A tryptophan in a loop just beyond a helix is the landmark of this site on UPF0102 protein KDK70_00660, from unclassified Myxococcales. The binder is an antibody Fv, with VH and VL each numbered sequentially. All structures and binding changes here come from computation, with no laboratory measurement.

Target, possibly one domain of the protein: MERIVAEHLAAHGLEIVARNYASAGAEVDLVARASAVAGAPTYVFIEVRSRSSAEHGDPAETVDRRKQRRIIRAATAWLVEHDLWERVEIRFDVVTVTGDEPPRWIPGAFEA

Starting Fv: VH: EVQLVESGGGLVKPGGSLKLSCAASGFTISSYSMSWVRQTPEKRLEWVAMITRSLGSTYYPDSVKGRFTISRDNAKNTLYLQMSSLRSEDTAMYYCARGRFVPFFYYWGQGTLVTVSA VL: DIQMTQSPASQSASLGESVTITCLASQTVDILLAWYQQKPGKSPQLLIYAAYKLRDGVPSRFSGSGSGTKFSFKISSLQAEDFVSYYCQQAEIGTATFGGGTKLEIK

This is the structural model for those sequences.
């Protein structure tokens, strides 16, 4: 599932730079880089969600606040580890895969 | 050069209202999380309001919730703090401060003094 | 709310000595911890973010360590300009609780 999402994002111009990153008790599914033509690159922290076609959840793309805090903690750790804190732009995305449907990509799904 | 300049402080009686302003320059205010932090006469630092960058969600501690409202005017690149039902314990130097996606405050203004006294 | 207990409240020391200031969080904040310096009449200035990272331009005699609930801030080889106040701050989303501060005085 995460591999399918990674391929989808790569086909749309994102470079995957980490998968299943975990540090200090926090985790993020994918880290990607969007190149900037003129400026600092944007690093995208992606939460991958899967749902069966039989599931209902309004909205499937919403990440609860507890999960958001964990993703933000992991993003902070990743940026600090790579000496990128305050040097790059960042974004948090959600990608939902429902059954056999194409991935649904929600850029900027939440913010810190 | 990033600069934050607060204004609007002064003397006000208990129960009164006051609106503080923070003029930002050197950056676009809506691209960062912005906060108000106050320092009491006892030198305690207290965060009192935050507005997130793109979505503009607001957060307050219980001590001021319902009495203080943070807002911004993106066209004027200015942050505001509307204070109402002021109490003597609200007497403090009020700073605006810039964060990012977590509130590490890299930039602070010089502060504006609010005195709540009968 | 997350309470930050900072100690000591004041500390005397001589030039060239080292001092350590501590902060305890009432619950884990992972590495979301900052240290600030405040000179008299000025606003606070960020020295250390993410528990241990020095802000660019901060002298290497300053250091931070810890994670979770227990954090330390150390100044090695104290300089005259270091005898000012210091604050820790936890940086969880939607809050930003400060420690009570430490005033460092020259002996």
């Amino acid at each position: 599932m995460e591999r399918i999402v990674a391929e989808h994002l790569a086909a749309h111009g994102l470079e995957i730079v980490a998968r299943n990153y975990a540090s200090a008790g926090a985790e993020v599914d994918l880290v990607a880089r969007a190149s900037a033509v003129a400026g600092a690159p944007t690093y995208v922290f992606i939460e991958v969600r899967s749902r069966s076609s039989a599931e209902h959840g309004d909205p499937a793309e919403t990440v609860d606040r507890r999960k958001q805090r964990r993703i933000i903690r992991a993003a902070t750790a990743w940026l600090v580890e790579h000496d990128l804190w305050e040097r790059v732009e960042i974004r948090f995305d959600v990608v939902t895969v429902t059954g056999d449907e194409p991935p649904r990509w929600i850029p900027g799904a939440f913010e810190a | 050069e990033v600069q934050l300049v607060e204004s609007g402080g002064g003397l006000v009686k208990p129960g009164g209202s006051l609106k503080l302003s923070c003029a930002a320059s050197g950056f676009t205010i809506s691209s960062y999380s912005m906060s108000w932090v106050r320092q009491t006469p006892e030198k305690r630092l207290e965060w009192v309001a935050m507005i997130t960058r793109s979505l503009g969600s607001t957060y307050y501690p219980d001590s001021v919730k319902g009495r203080f409202t943070i807002s911004r005017d993106n066209a004027k690149n200015t942050l505001y703090l509307q204070m109402s039902s002021l109490r003597s314990e609200d007497t403090a130097m009020y700073y605006c401060a810039r964060g990012r996606f977590v509130p590490f405050f890299y930039y602070w203004g010089q502060g504006t003094l609010v005195t709540v006294s009968a | 709310d997350i309470q930050m207990t900072q100690s000591p409240a004041s500390q005397s020391a001589s030039l060239g000595e080292s001092v350590t200031i501590t902060c305890l969080a009432s619950q884990t904040v992972d590495i979301l911890l900052a240290w600030y310096q405040q000179k008299p009449g000025k606003s606070p200035q960020l020295l250390i973010y993410a528990a241990y990272k020095l802000r660019d331009g901060v002298p290497s005699r300053f250091s931070g360590s810890g994670s979770g609930t227990k954090f330390s801030f150390k100044i090695s080889s104290l300089q005259a300009e270091d005898f000012v106040s210091y604050y820790c701050q936890q940086a969880e989303i939607g809050t930003a609780t400060f420690g009570g501060g430490t005033k460092l005085e020259i002996k």

At the start, that tryptophan, target W85, lies against CDR-H3 and VL Y49. VL also covers the neighbouring helix, while CDR-H2 reaches target I90 and E111.

## Mutant 1: VL L32A + K53Y

VL L32 rests against target R73 and T76, while VL K53 touches V80 and forms a salt bridge with D83. The predicted effect on affinity is strongly detrimental. No reliable pose emerges, so lost packing and lost charge pairing are both only suspects. The starting design stays.

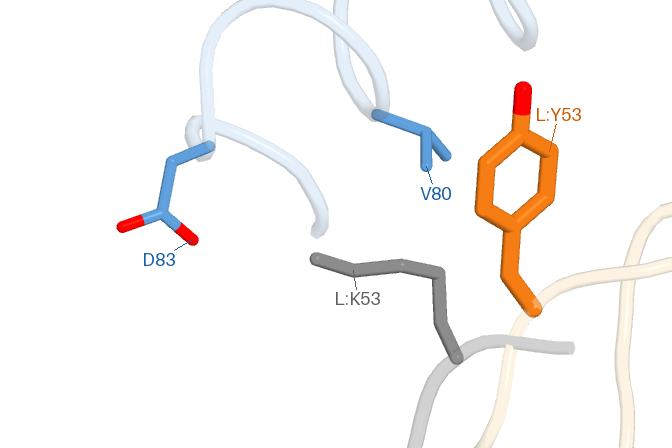
VL K53Y near target V80 and D83, with the old side chain gray, the new one orange and target residues blue. The close-ups each come from a single predicted structure, whose polar contacts are dashed; the discussion ignores those that don't recur across predictions.

## Mutant 2: VH M50P + R53Y

VH M50 grazes target A112, and VH R53 hydrogen-bonds to the I90 backbone. Compared with the starting design, the pair is predicted to reduce affinity and is dropped. P50 makes no lasting contact, and Y53 only brushes E111. The lost hydrogen bond may matter, or proline may distort CDR-H2.

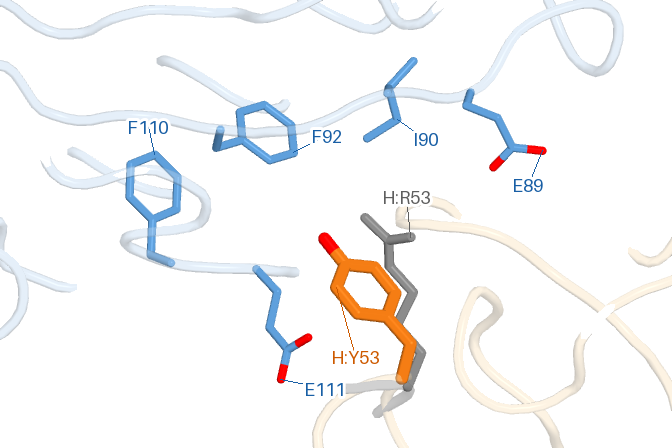
VH R53Y near target E89, I90 and E111.

## Mutant 3: VH F101N

VH F101 nestles among target L79, W85 and I90. With this edit, predicted affinity falls, so phenylalanine stays. N101 still touches W85 and I90 and hydrogen-bonds to E86, but L79 is lost, as is the salt bridge from VH R100 to E86. A small polar amide probably suits this hydrophobic pocket poorly.

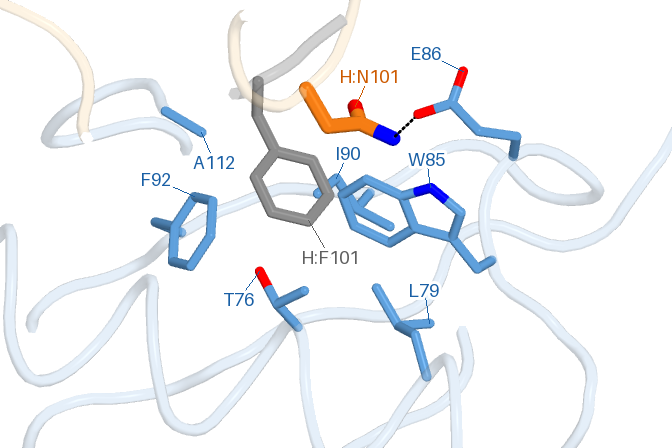
VH F101N among target L79, W85, E86 and I90.

## Mutant 4: VL Y52F

VL Y52 leans on target V80. With phenylalanine in place, the binder appears to match the starting design in predicted binding, and the edit is not kept. F52 retains the V80 contact, suggesting that the hydroxyl is dispensable.

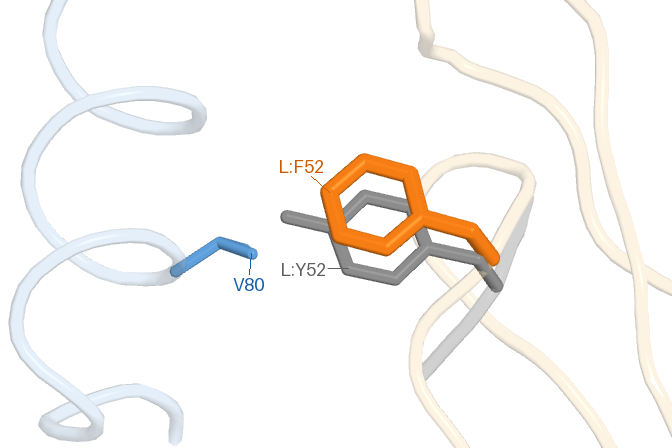
VL Y52F beside target V80.

## Mutant 5: VH F104V + VL K53F

VH F104 lies against target W85, and VL K53 meets V80 and D83. Here the edits sharply lower predicted binding and are discarded. Without a dependable pose, contacts cannot explain the result. As in mutant 1, an aromatic residue replaces K53, but neither mutant isolates that change.

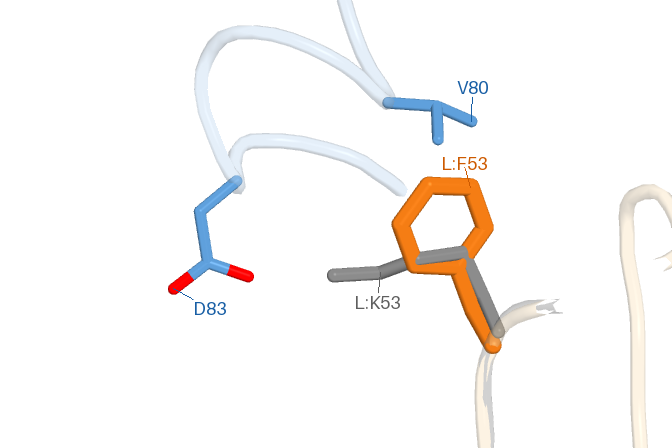
VL K53F laid onto the earlier design's pose, near target V80 and D83.

## Mutant 6: VH L55R + R100K

VH L55 touches target E111 and hydrogen-bonds to it through its backbone. VH R100 forms salt bridges with E86 and E89 and bonds to the V88 backbone. No effect on affinity is expected, and the starting design stays. R55 touches E111 and bonds to the G108 backbone, while K100 keeps only the V88 bond. The salt bridges may be dispensable, unless new contacts offset their loss.

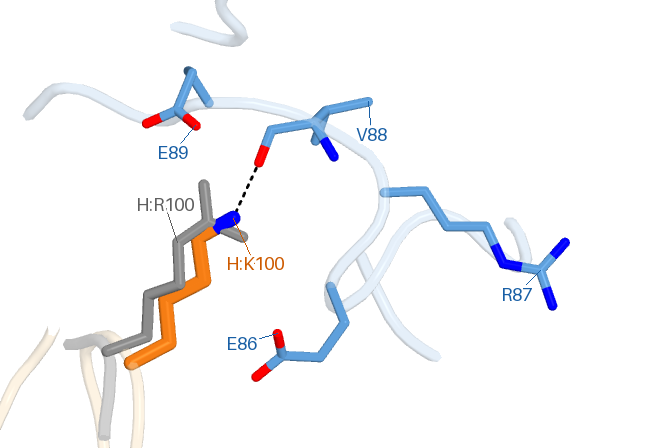
VH R100K near target E86, V88 and E89.

## Mutant 7: VH L55A + VL Y52D

VH L55 contacts target E111, and VL Y52 covers V80. The pair is predicted to reduce affinity relative to the starting design and is set aside. Neither new residue holds a contact, and VH T52 and R53 lose their hydrogen bonds to the target. Alanine is probably too short and aspartate ill suited to a valine, though their shares are unknown.

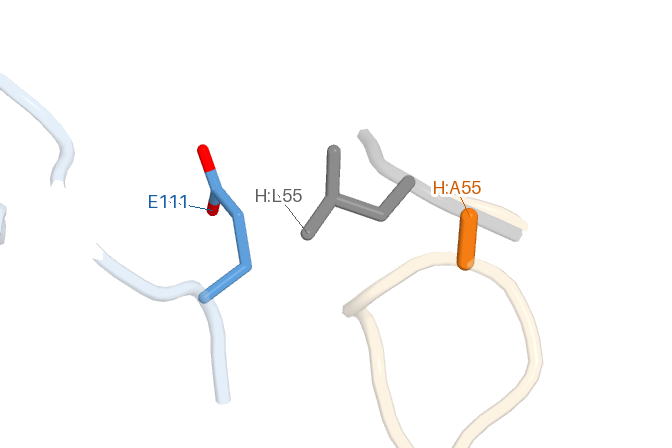
VH L55A beside target E111.

## Mutant 8: VH R100Y + VL D56T

VH R100 pairs with target E86 and E89 and bonds to the V88 backbone, while VL D56 pairs with R87. With both edits, affinity is expected to rise, making this the best design so far. Y100 keeps the V88 bond and lies against W85, E86 and V88, while T56 makes no stable contact. VH F101 additionally reaches A75 and F92. Better packing plausibly outweighs the lost salt bridges, but neither edit is tested alone.

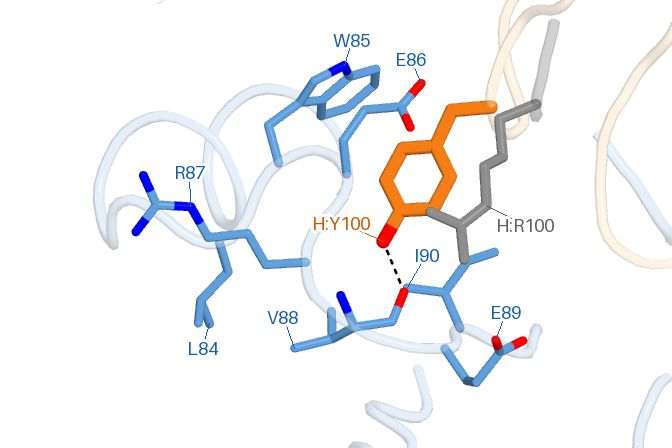
VH R100Y near target W85, E86, V88 and E89.

## Mutant 9: VH Y100N + VL Y49W

VH Y100 spans target W85, E86 and V88, and framework residue VL Y49 touches V80 and W85. The mutant appears to fall far below the best design so far in predicted binding and is dropped. N100 engages only E86, and W49 only W85. VH Y106 also loses W85, so looser packing around the tryptophan is a likely cause.

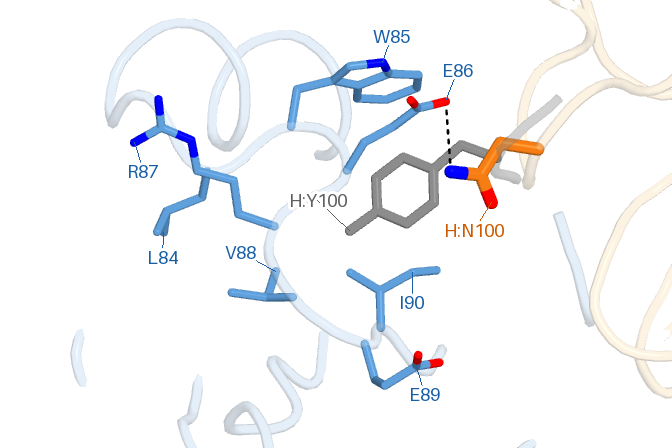
VH Y100N near target W85, E86 and V88.

## Mutant 10: VH L55W

VH L55 now touches only target E111. Here the edit raises predicted binding and joins the best design so far. W55 extends across A109, F110 and E111. The broad indole probably covers loop surface that leucine leaves exposed.

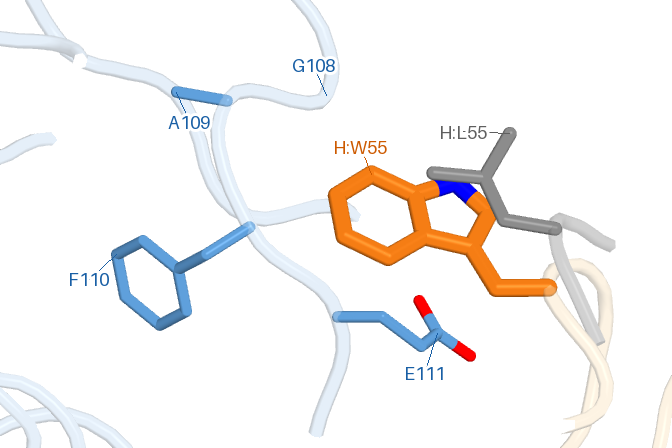
VH L55W along target A109, F110 and E111.

## Mutant 11: VH G99P + VL Y52L

VH G99 skims target E86, and VL Y52 rests on V80. The computed effect on affinity is strongly detrimental, and neither edit is kept. Both new residues lack lasting contacts, and VH R98 loses its salt bridge to E86. Proline may strain CDR-H3, and leucine may fail to replace a flat ring.

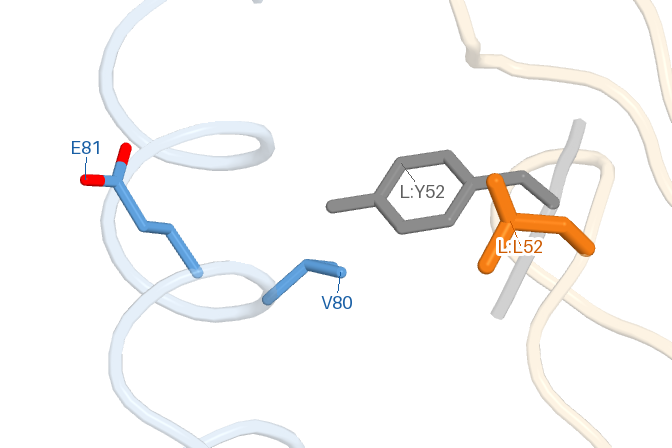
VL Y52L near target V80 and E81.

## Mutant 12: VH V102I

VH V102 touches target W85. Compared with the best design so far, isoleucine is predicted to preserve affinity and is not adopted. I102 also reaches I72 and T76. There seems to be room for an extra methyl group, though the added contacts bring no evident benefit.

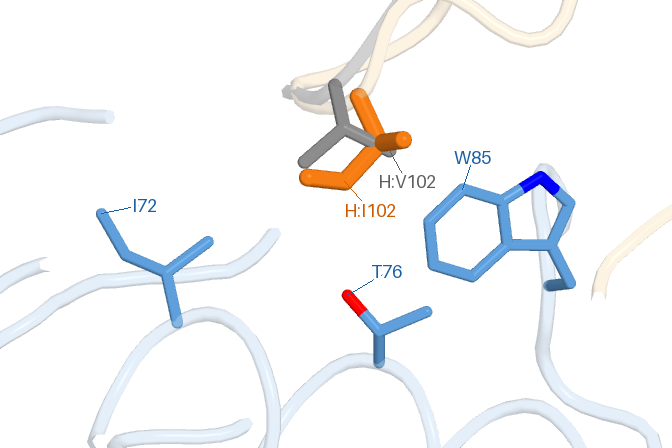
VH V102I among target I72, T76 and W85.

## Mutant 13: VL T28V

VL T28 only just reaches target R73. With valine there, predicted affinity holds steady, and threonine stays. V28 hydrogen-bonds to R73 through its backbone, so the side chain at this edge probably matters little.

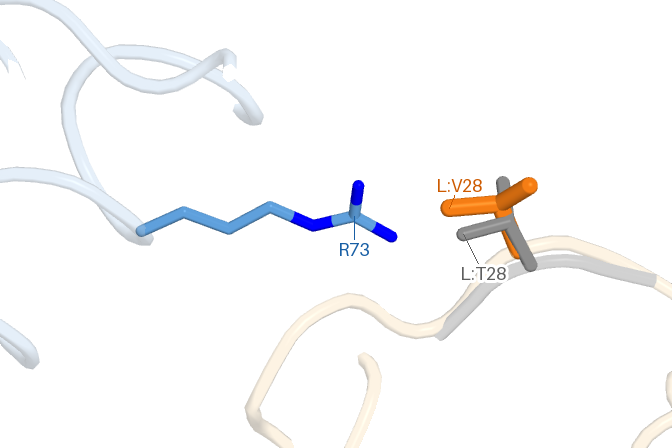
VL T28V beside target R73.

## Mutant 14: VH F104W

VH F104 sits against target W85. With tryptophan in place, the binder appears to underperform the best design so far in predicted binding, and the edit is dropped. W104 keeps W85 and adds T76, but VH F101 loses A75 and VL Y52 loses V80. The larger ring may push its neighbours out of position.

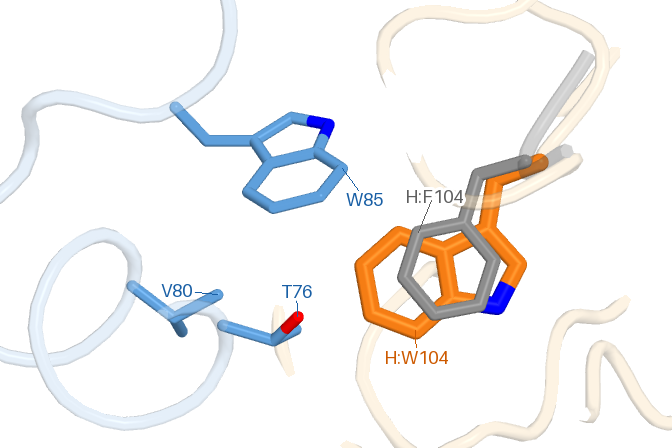
VH F104W near target T76, V80 and W85.

## Mutant 15: VL L32A + Y49Q

VL L32 contacts target R73 and T76, and VL Y49 spans V80 and W85. Here the edits greatly lower predicted binding and are discarded. A32 has no steady contact, while Q49 touches and hydrogen-bonds to W85 but loses V80, as does VL Y52. The new bond apparently cannot make up for thinner coverage of the helix.

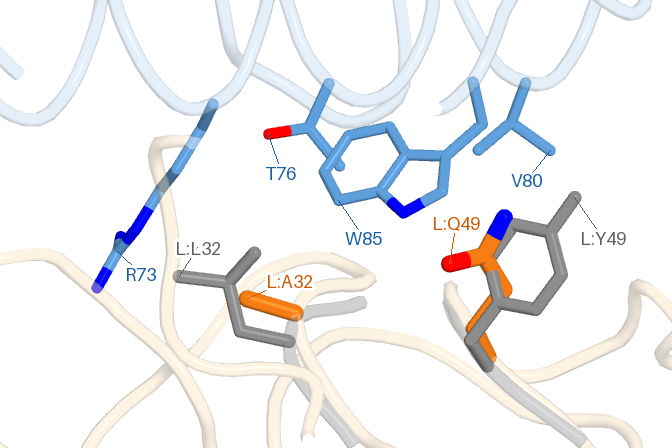
VL Y49Q + L32A near target R73, T76, V80 and W85.

## Mutant 16: VH Y100L + VL E92S

VH Y100 meets target W85, E86 and the V88 backbone, and VL E92 forms a salt bridge with R73. The expected effect on affinity is strongly detrimental, so both original residues stay. L100 touches W85 and bonds to E86 through its backbone, but the V88 bond is gone, and S92 loses R73. Either loss could be responsible.

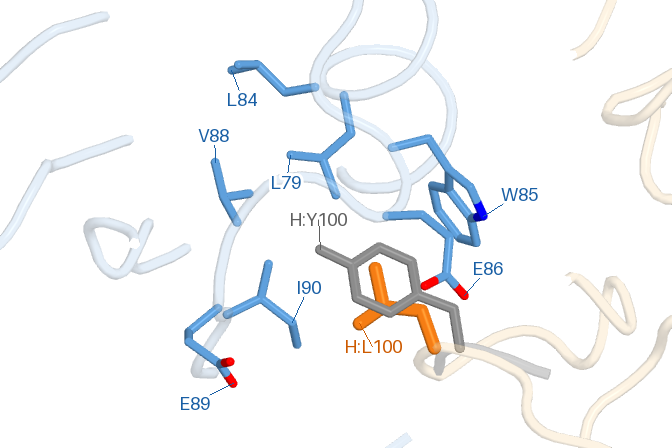
VH Y100L near target W85, E86 and V88.

## Mutant 17: VH R53E + VL D30Q

VH R53 touches target I90, bonds to its backbone and pairs with E111, while VL D30 lies against R73. The pair is predicted to reduce affinity relative to the best design so far and is not kept. E53 loses those contacts and puts a negative charge near E111, while Q30 retains R73 and adds A24. Repulsion is a plausible cause, though not isolated.

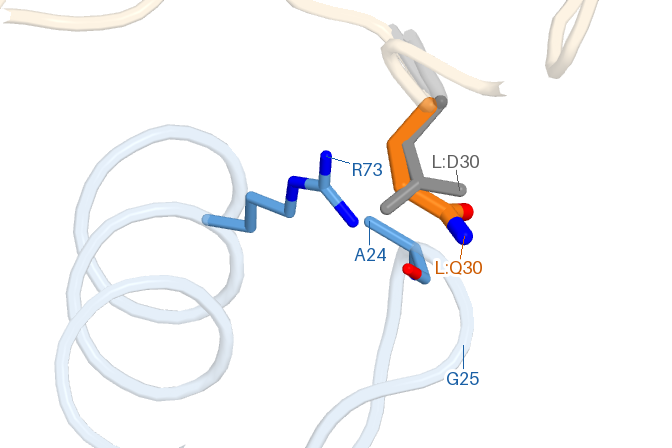
VL D30Q near target A24 and R73.

## What the target asks of a binder

The best design overall is mutant 10, carrying VH L55W + R100Y + VL D56T. It is predicted to bind far better than the start, with moderate confidence in the modelled interface.

Final Fv: VH: EVQLVESGGGLVKPGGSLKLSCAASGFTISSYSMSWVRQTPEKRLEWVAMITRSWGSTYYPDSVKGRFTISRDNAKNTLYLQMSSLRSEDTAMYYCARGYFVPFFYYWGQGTLVTVSA VL: DIQMTQSPASQSASLGESVTITCLASQTVDILLAWYQQKPGKSPQLLIYAAYKLRTGVPSRFSGSGSGTKFSFKISSLQAEDFVSYYCQQAEIGTATFGGGTKLEIK

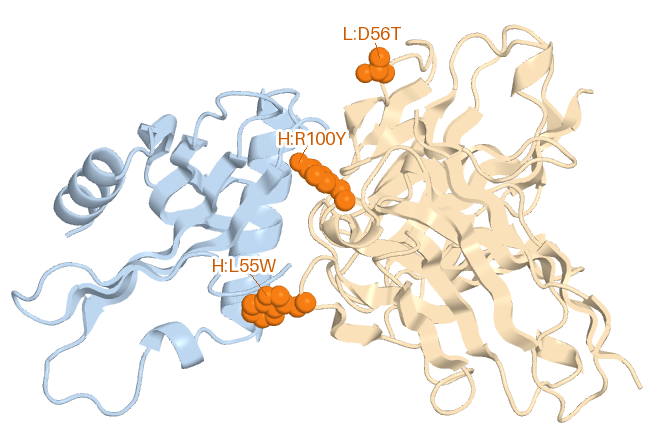
The final complex, with the target pale blue, the binder pale orange and side chains that differ from the start as orange spheres.

The predictions favor a largely aromatic surround for target W85, built from VH Y100, F101, V102, F104 and Y106 and VL Y49. VH 101 suits a hydrophobic ring in the pocket by L79, I90 and F92, and VH 55 a broad tryptophan over A109 to E111. At VH 100, tyrosine combines packing with a hydrogen bond to the V88 backbone, a bond missing from both poorly performing mutants at that position.

Along the helix, they favor leucine at VL 32 and aromatic rings at VL 49 and 52 over V80. They also favor keeping VH R53 by E111, VL K53 by D83 and VL E92 by R73, although most of this evidence comes from paired edits.

The clearest things to avoid are asparagine at VH 101 and tryptophan at VH 104. Proline in the VH loops and an acid facing E111 are also suspect. Extra contacts alone do not ensure a predicted gain, especially when they displace existing packing.